The starting design was a nanobody modelled against a CopG family transcriptional regulator from Gammaproteobacteria, with CDR2 lying against the target's strands and CDR1 and CDR3 meeting its loops. All structures and binding effects here were computed, and none was tested experimentally.

Target: MKKMIWGLAVSSLCLSLSAHSANPVWLEGKTATEYSVDVYHSPTCGCCKGWIDHLEDHNFVVNAIETNDVSPIKQRLGVPPQAASCHTAVVNGIAIEGHVPAQDIKSLLAKQDHNVRLLTVPGMPSGGPGMDMPGARKDQFKVYAVSEENKISVYNSYDNY

Starting nanobody: QVQLVESGGGLVQPGGSLRLSCAASGFTISEWIMSWVRQAPGEGFEWVSSIYFEGDTYDGDSAKGRFTTSRDDAKNTLYLQMSNLQPEDTGVYYCATGAGSHSPELYGSWGQGTQVTVSS

Predicted complex (target, then binder):
Amino acid sequence: MKKMIWGLAVSSLCLSLSAHSANPVWLEGKTATEYSVDVYHSPTCGCCKGWIDHLEDHNFVVNAIETNDVSPIKQRLGVPPQAASCHTAVVNGIAIEGHVPAQDIKSLLAKQDHNVRLLTVPGMPSGGPGMDMPGARKDQFKVYAVSEENKISVYNSYDNY
Amino acid sequence: QVQLVESGGGLVQPGGSLRLSCAASGFTISEWIMSWVRQAPGEGFEWVSSIYFEGDTYDGDSAKGRFTTSRDDAKNTLYLQMSNLQPEDTGVYYCATGAGSHSPELYGSWGQGTQVTVSS
Repeated sequence: MKKMIWGLAVSSLCLSLSAHSANPVWLEGKTATEYSVDVYHSPTCGCCKGWIDHLEDHNFVVNAIETNDVSPIKQRLGVPPQAASCHTAVVNGIAIEGHVPAQDIKSLLAKQDHNVRLLTVPGMPSGGPGMDMPGARKDQFKVYAVSEENKISVYNSYDNY
Repeated sequence: QVQLVESGGGLVQPGGSLRLSCAASGFTISEWIMSWVRQAPGEGFEWVSSIYFEGDTYDGDSAKGRFTTSRDDAKNTLYLQMSNLQPEDTGVYYCATGAGSHSPELYGSWGQGTQVTVSS
């Protein structure tokens, strides 16, 4: 009898912990605004699913497109090799490269006349959005913006999160 | 065409120091994020440190307080100044293009590595 009641309490707690992000910082700043995004990734990119879940938490409607070779997509979108990462996405004609926080994407998209064609988080920093499993180390990282004139600048920095 | 050549490794006693160099050719080193990565015997790759476009450095846990990454743009060369070396620092040290990661497939070009051995 009492064992069954105990199991129900554990189930409730487990369901709460099945949220898409272990670090609550990546759930902050959600808005109701809905954007459609195409995400190109290889079938073997496990961390890409975590990032897609992060976007969906922030009301992106994700069209995930598996491809064995994302290089032609990066070339077509003008992703510089020095700013490349594991996956490439497109939202409203803007390229998003790697584990860019949804908050920064929405911040950019809310600006009426930004001069940005690409946001990128180079590499795969641990602890970032989609890579924040419990116990993950929190690497410092930067979000870079690439302008229409191909100038690279720091868009945001994540030194303590 | 792109080449990275590491040097400066060797045998050193515990507590000693080494300066590793990574000479780059075929590209301008300051236009890339550059990283130091190491591999201990029988282990996977461990990110050591990175230097970003603007010159800021980020260090992995093994490097904090002991290693300094720098770049000489005129010589197109990346450096790792290592101090207070311990046996746990033994391994092959590589320079690579790309941001800090433990996943070797995310780096672009690699050097062939230089051996660092810390032993009495």

Numbering runs sequentially along each chain, without an antibody scheme. The binder's CDR2 covered target residues Gln140 to Lys142, Tyr144 and Ile152, and reached Asp159. CDR1 and CDR3 met the target's Pro81, Gln82, Pro122 and Met124, while framework Asp61 paired with target Arg137. Each variant was compared with the reference, the best design up to that point.

## W32H and I33L

In CDR1, Trp32 rested against the target's Pro81 and Gln82, and Ile33 against Pro122. Swapping both probably left the binder holding the target far less tightly. No reliable placement emerged; a smaller ring and altered branching may have fitted the prolines poorly.

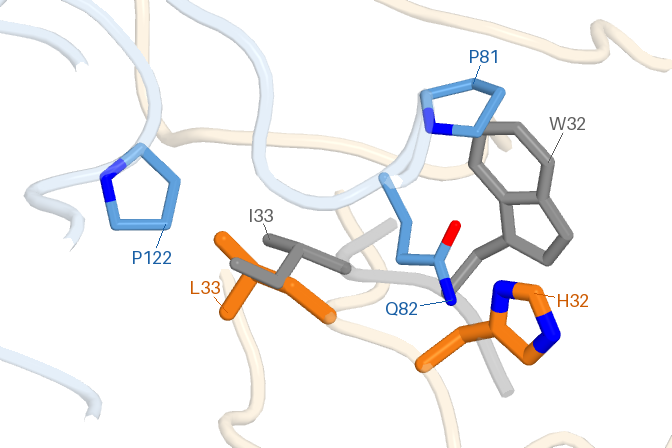
W32H and I33L near Pro81, Gln82 and Pro122, with old side chains gray, new ones orange and target residues blue. Only one of the repeated predictions is pictured each time, with dashes for its possible hydrogen bonds; the description keeps to bonds found in a majority of the models.

## W32Y and E54D

Trp32 was swapped along with CDR2's Glu54, which formed a salt bridge with target Lys142 and a hydrogen bond to Tyr144. Predicted binding was sharply down, and the docking became uncertain. Aspartate keeps the charge but is a methylene shorter, perhaps too short to reach both partners.

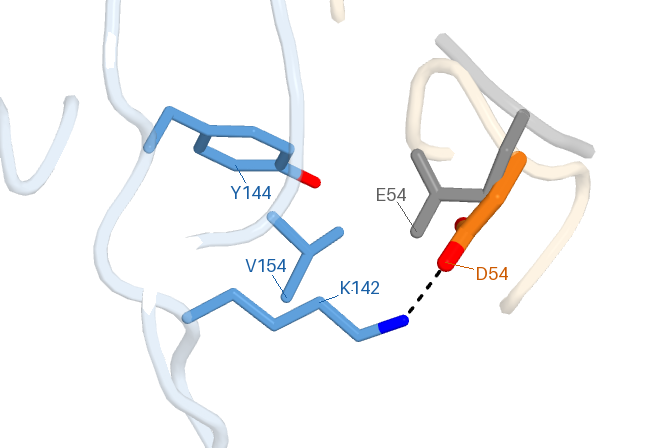
E54D near target Lys142, Tyr144 and Val154.

## Y52L and F53W

These CDR2 aromatics both touched the target's Tyr144, and Phe53 also met Ile152. The modelled verdict was strongly detrimental. With no dependable complex to inspect, either losing one ring or enlarging the other could have been responsible.

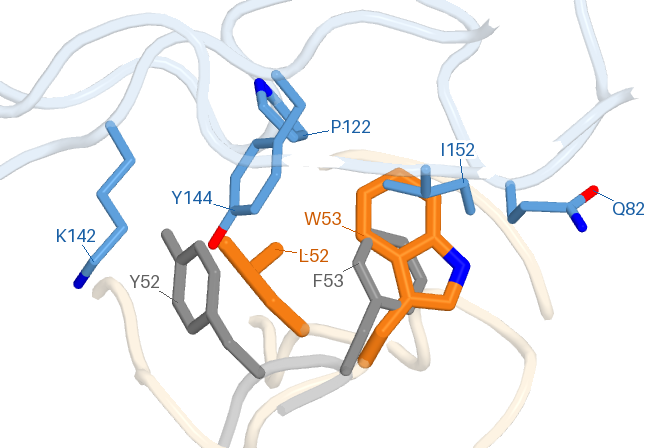
Y52L and F53W near target Tyr144 and Ile152.

## F53P and L106I

Phe53 changed alongside CDR3's Leu106, which leaned on target Met124. Once both swaps were introduced, the nanobody became a much weaker predicted binder, without a settled position. Proline removes the aromatic surface and restricts the backbone, so it may have distorted CDR2.

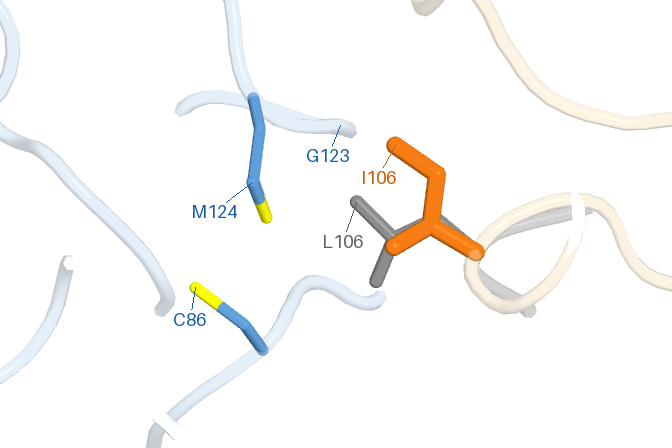
L106I, overlaid on the earlier pose, near target Cys86, Gly123 and Met124.

## F53Y and L106F

The same positions, facing target Tyr144, Ile152 and Met124, both received new aromatics. Computed recognition was far poorer, and the pose was unreliable. A hydroxyl beside greasy Ile152 could have been costly, as could extra bulk at 106.

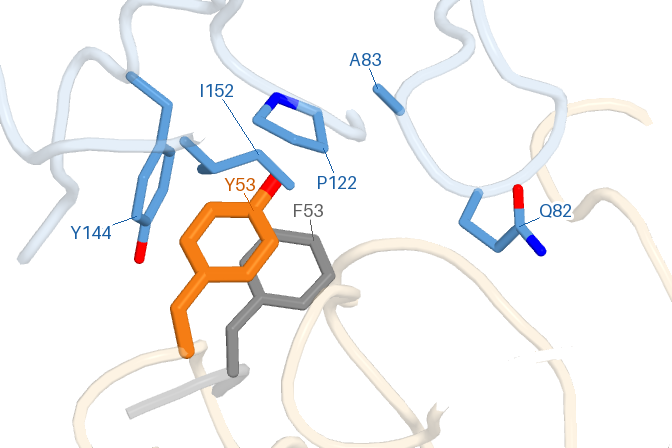
F53Y near target Gln82, Tyr144 and Ile152.

## D56E and Y58K

In CDR2, Asp56 paired with target Lys142, while Tyr58 lay along Gln140, Phe141 and Lys142 and hydrogen-bonded to Asp159. This variant probably bound far less tightly. Its placement was unresolved, but lysine would replace a flat ring with a positive charge near Lys142, a plausible liability.

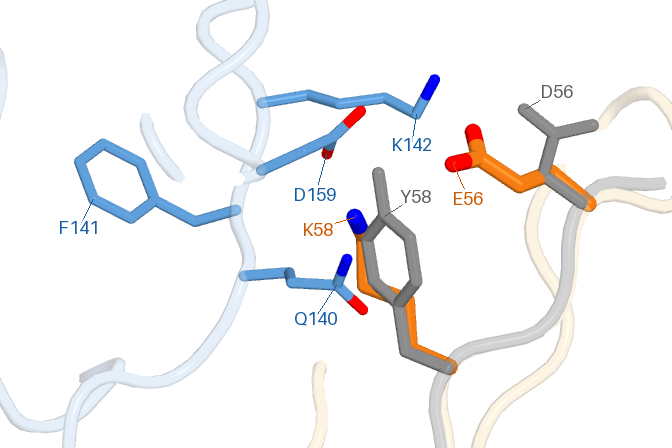
D56E and Y58K, overlaid on the earlier pose, near target Gln140, Phe141, Lys142 and Asp159.

## W32H and F53M

These swaps replaced the rings touching the target's Pro81 and Gln82 on one side and Tyr144 and Ile152 on the other. The prediction was that binding went down, with no trustworthy docking. The drop was milder than the earlier ones, for reasons the contacts did not reveal.

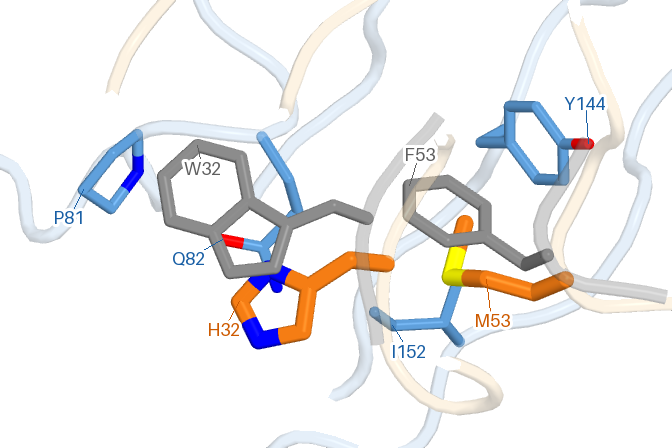
W32H and F53M near target Pro81, Gln82, Tyr144 and Ile152.

## F53M and S101V

The swap at Phe53 was now paired with one at CDR3's Ser101, which had no persistent target contact. The computed verdict was heavily detrimental, and the complex was poorly defined. Flexible methionine may have been an inadequate substitute for a ring against target Tyr144, though valine could have contributed.

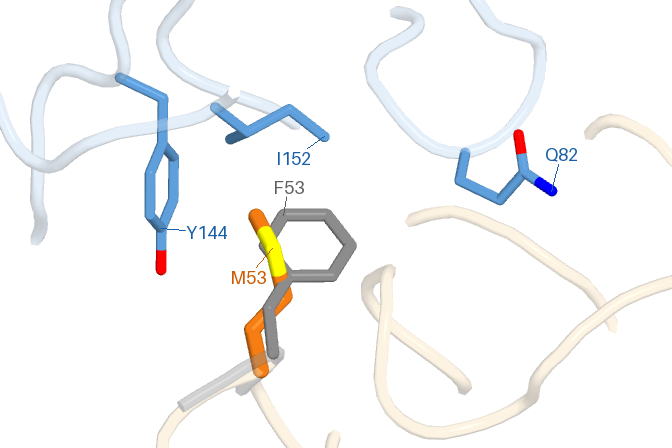
F53M near target Gln82, Tyr144 and Ile152.

## I33R and A99G

Ile33 and CDR3's Ala99 both touched the target's Pro122. With these swaps, the nanobody was expected to be a far weaker binder. No convincing pose was found; adding charge and removing a methyl group may have spoiled a nonpolar seat for that proline.

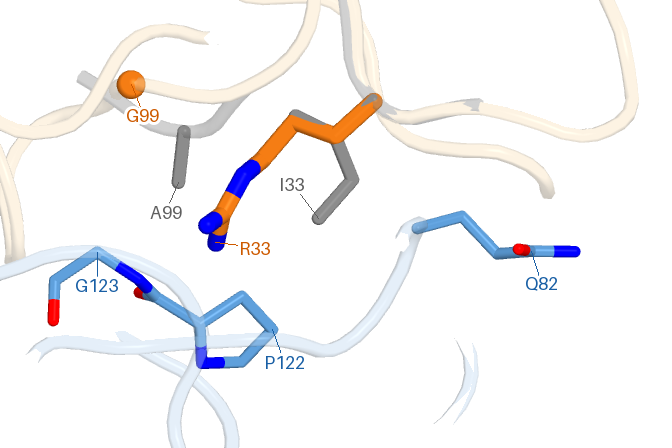
I33R and A99G, overlaid on the earlier pose, near target Gln82, Pro122 and Gly123.

## A99P and L106R

Both swaps fell in CDR3, where Ala99 met target Pro122 and Leu106 met Met124. Predicted recognition was far better, and this variant became the reference.

Pro99 and Arg106 kept those partners, but the pose shifted, bringing binder Glu54 against Val154 and Tyr58 against Asp159. Proline may have stiffened the loop and helped seat CDR2, although the swaps were not tested separately.

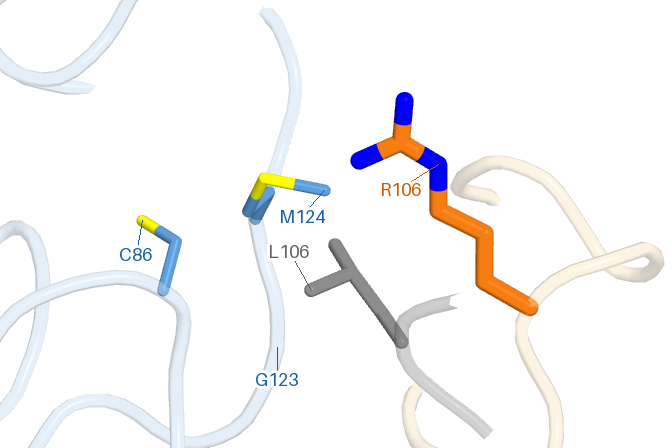
L106R near target Cys86, Gly123 and Met124.

## S101Y and H102I

In the new reference, CDR3's Ser101 hydrogen-bonded to target Asp139, and His102 touched Gly123 and Met124. Changing both probably loosened binding greatly, and left the docking in doubt. Isoleucine may have been a poor replacement for a flat, polar ring, or tyrosine may have crowded this version of the loop.

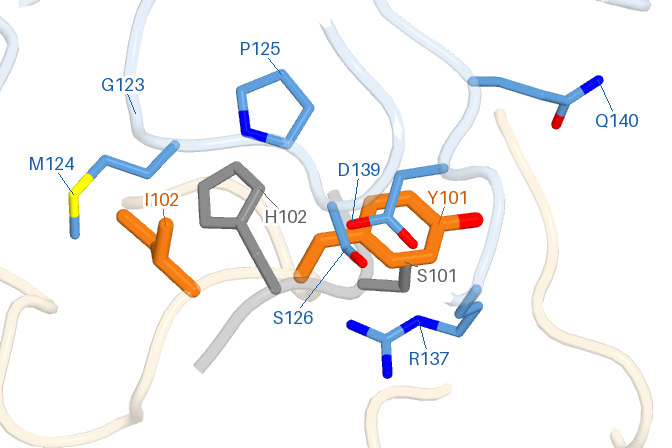
S101Y and H102I, overlaid on the earlier pose, near target Gly123, Met124, Arg137 and Asp139.

## I33L and F53G

Ile33 still met target Pro122, while Phe53 now lay against Gln82 and Tyr144. Modelled binding was steeply down, with no reliable arrangement of the chains. Glycine removes the side chain altogether, presumably leaving a gap.

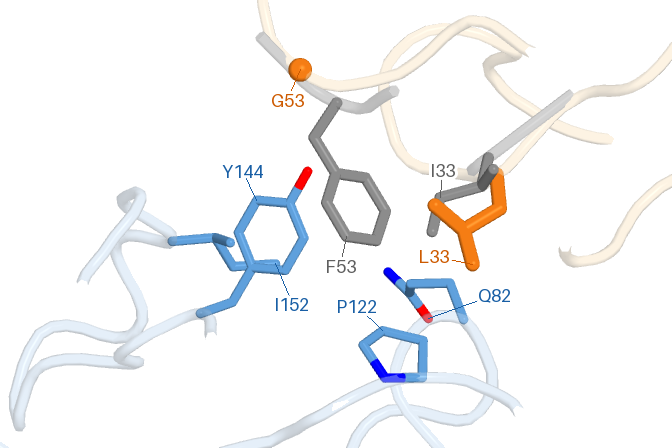
I33L and F53G, overlaid on the earlier pose, near target Gln82, Pro122, Tyr144 and Ile152.

## F53L and E54D

Phe53 changed with its neighbor Glu54, which bonded to the target's Lys142 and Tyr144 and touched Val154. The predicted effect was severely detrimental, and the placement uncertain. Both swaps conserved general character, suggesting that shape and reach mattered here.

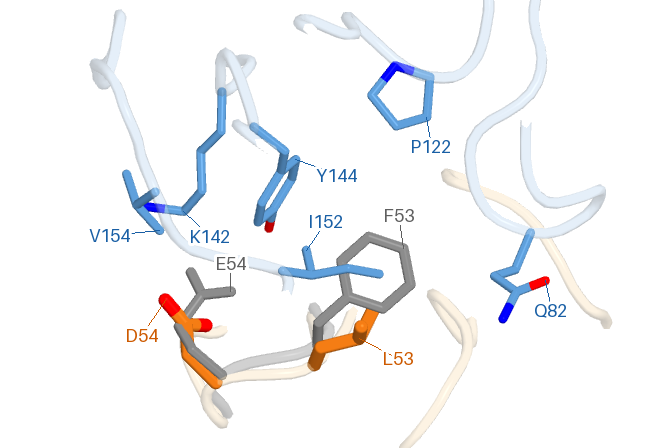
F53L and E54D, overlaid on the earlier pose, near target Gln82, Lys142, Tyr144 and Val154.

## F53Y and E54Y

The same pair, flanking target Tyr144, became tyrosines. This made a much weaker binder in the model, with no credible pose. Tyrosine at 54 could not retain the salt bridge to Lys142, which may explain part of the loss.

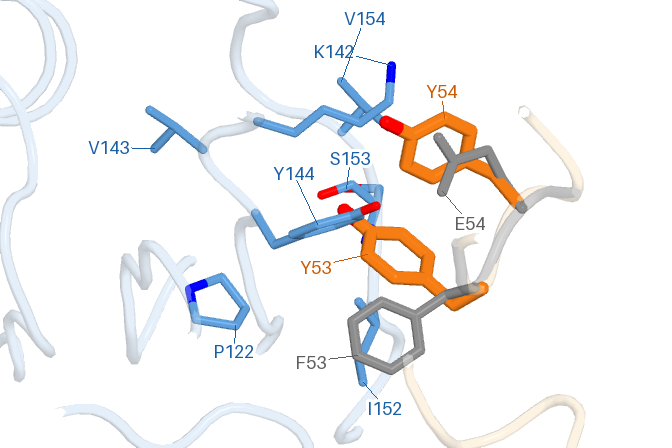
F53Y and E54Y, overlaid on the earlier pose, near target Lys142, Tyr144, Ile152 and Val154.

## S101Y and R106L

Ser101, bonded to target Asp139, became tyrosine, while Arg106, against Met124, reverted to leucine. Computed recognition was better, and the variant became the reference, retaining Pro99.

Tyr101 spread across the target's Gly123, Met124, Pro125 and Asp139 and hydrogen-bonded to the Gln140 backbone. Leu106 touched Gly123 and Met124, and binder His102 gained hydrogen bonds to Arg137 and Asp139. The added ring surface plausibly helped. Since S101Y had fared badly beside Ile102 and Arg106, its value seemed to depend on its neighbors.

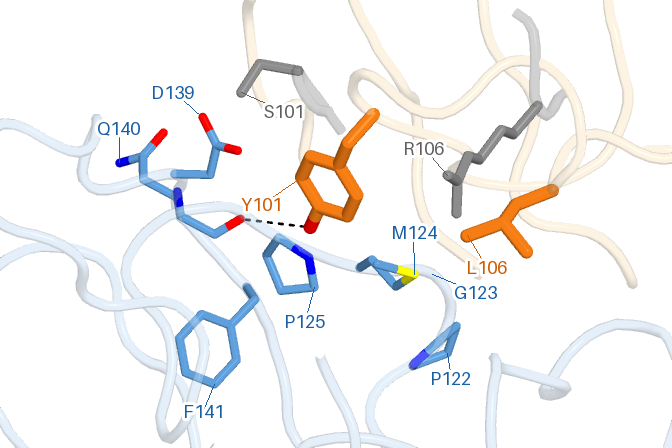
S101Y and R106L near target Gly123, Met124, Pro125, Asp139 and Gln140.

## W32Y and E54D with the altered CDR3

Trp32 still touched target Pro81 and Gln82, and Glu54 still bonded to Lys142 and Tyr144. The swapped binder probably held the target far less tightly. It docked differently, with Tyr32 making no lasting contact and Asp54 close to the like-charged target Asp139. That repulsion may have been a consequence of losing the original anchors.

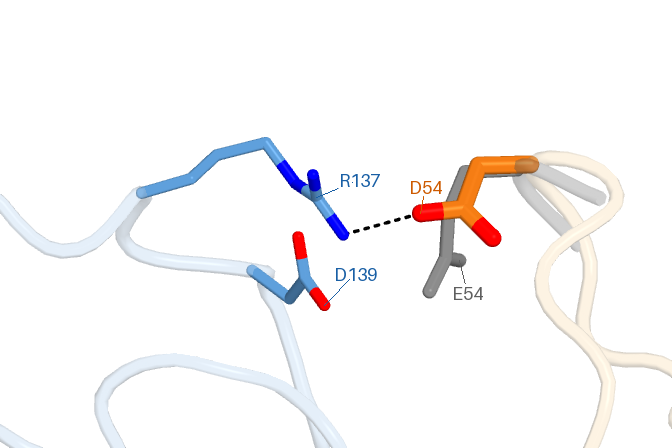
E54D near target Arg137 and Asp139, with the old binder overlaid on the new pose.

## H102Y and L106G

His102 hydrogen-bonded to the target's Arg137 and Asp139, and Leu106 touched Gly123 and Met124. Predicted binding was up, and both swaps were kept.

Tyr102 rested against Arg137 without those hydrogen bonds, Gly106 made no steady contact, and Tyr101 lost Met124. The contacts alone did not explain the gain. Tyrosine can pair well with arginine, and glycine may have relaxed the loop, but both ideas are speculative.

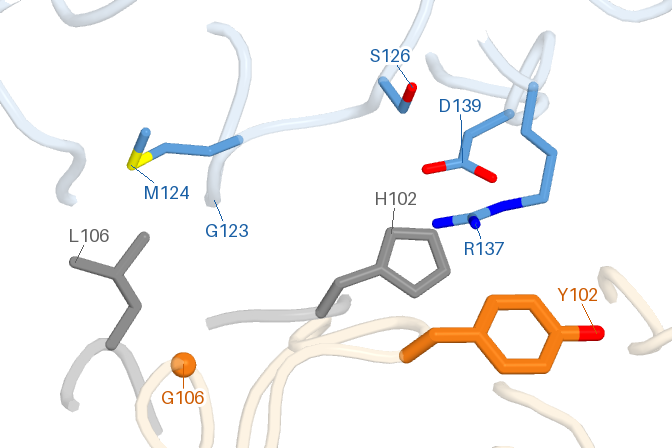
H102Y and L106G near target Gly123, Met124, Arg137 and Asp139.

## What the predictions favored

That last variant was the best overall, carrying A99P, S101Y, H102Y and L106G. It had a confidently modelled interface and was predicted to bind far better than the start.

Final nanobody: QVQLVESGGGLVQPGGSLRLSCAASGFTISEWIMSWVRQAPGEGFEWVSSIYFEGDTYDGDSAKGRFTTSRDDAKNTLYLQMSNLQPEDTGVYYCATGPGYYSPEGYGSWGQGTQVTVSS

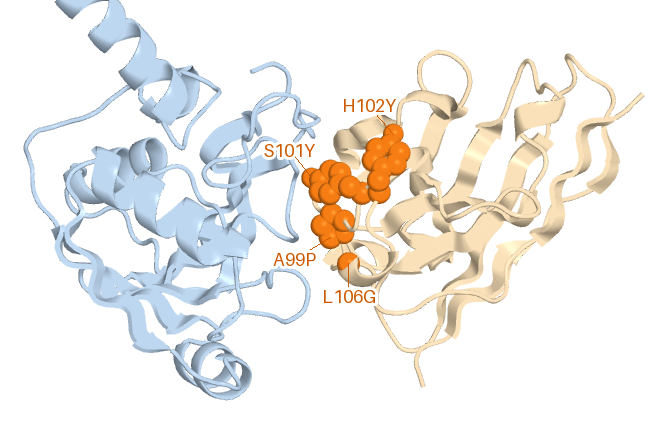
The final complex, with the target pale blue, the binder pale orange and side chains differing from the start as orange spheres.

The predictions favored preserving CDR1 and CDR2. Binder Trp32 covered target Pro81 and Gln82, Ile33 met Pro122, and aromatic Tyr52 and Phe53 lay against Tyr144. Acids at 54 and 56 paired with Lys142, with glutamate's reach apparently needed at 54, while Tyr58 hydrogen-bonded to Asp159 and the Phe141 backbone.

In CDR3, they favored proline at 99 against target Pro122, tyrosine at 101 against Pro125 and Asp139, and a flat ring at 102 beside Arg137. Position 106 needed no side chain in that setting.

Because swaps came in pairs, individual preferences remain inferences. Still, the models argued against replacing Trp32 or Phe53, even conservatively, shortening or neutralizing Glu54, or putting positive charge beside the target's Pro122 or Lys142.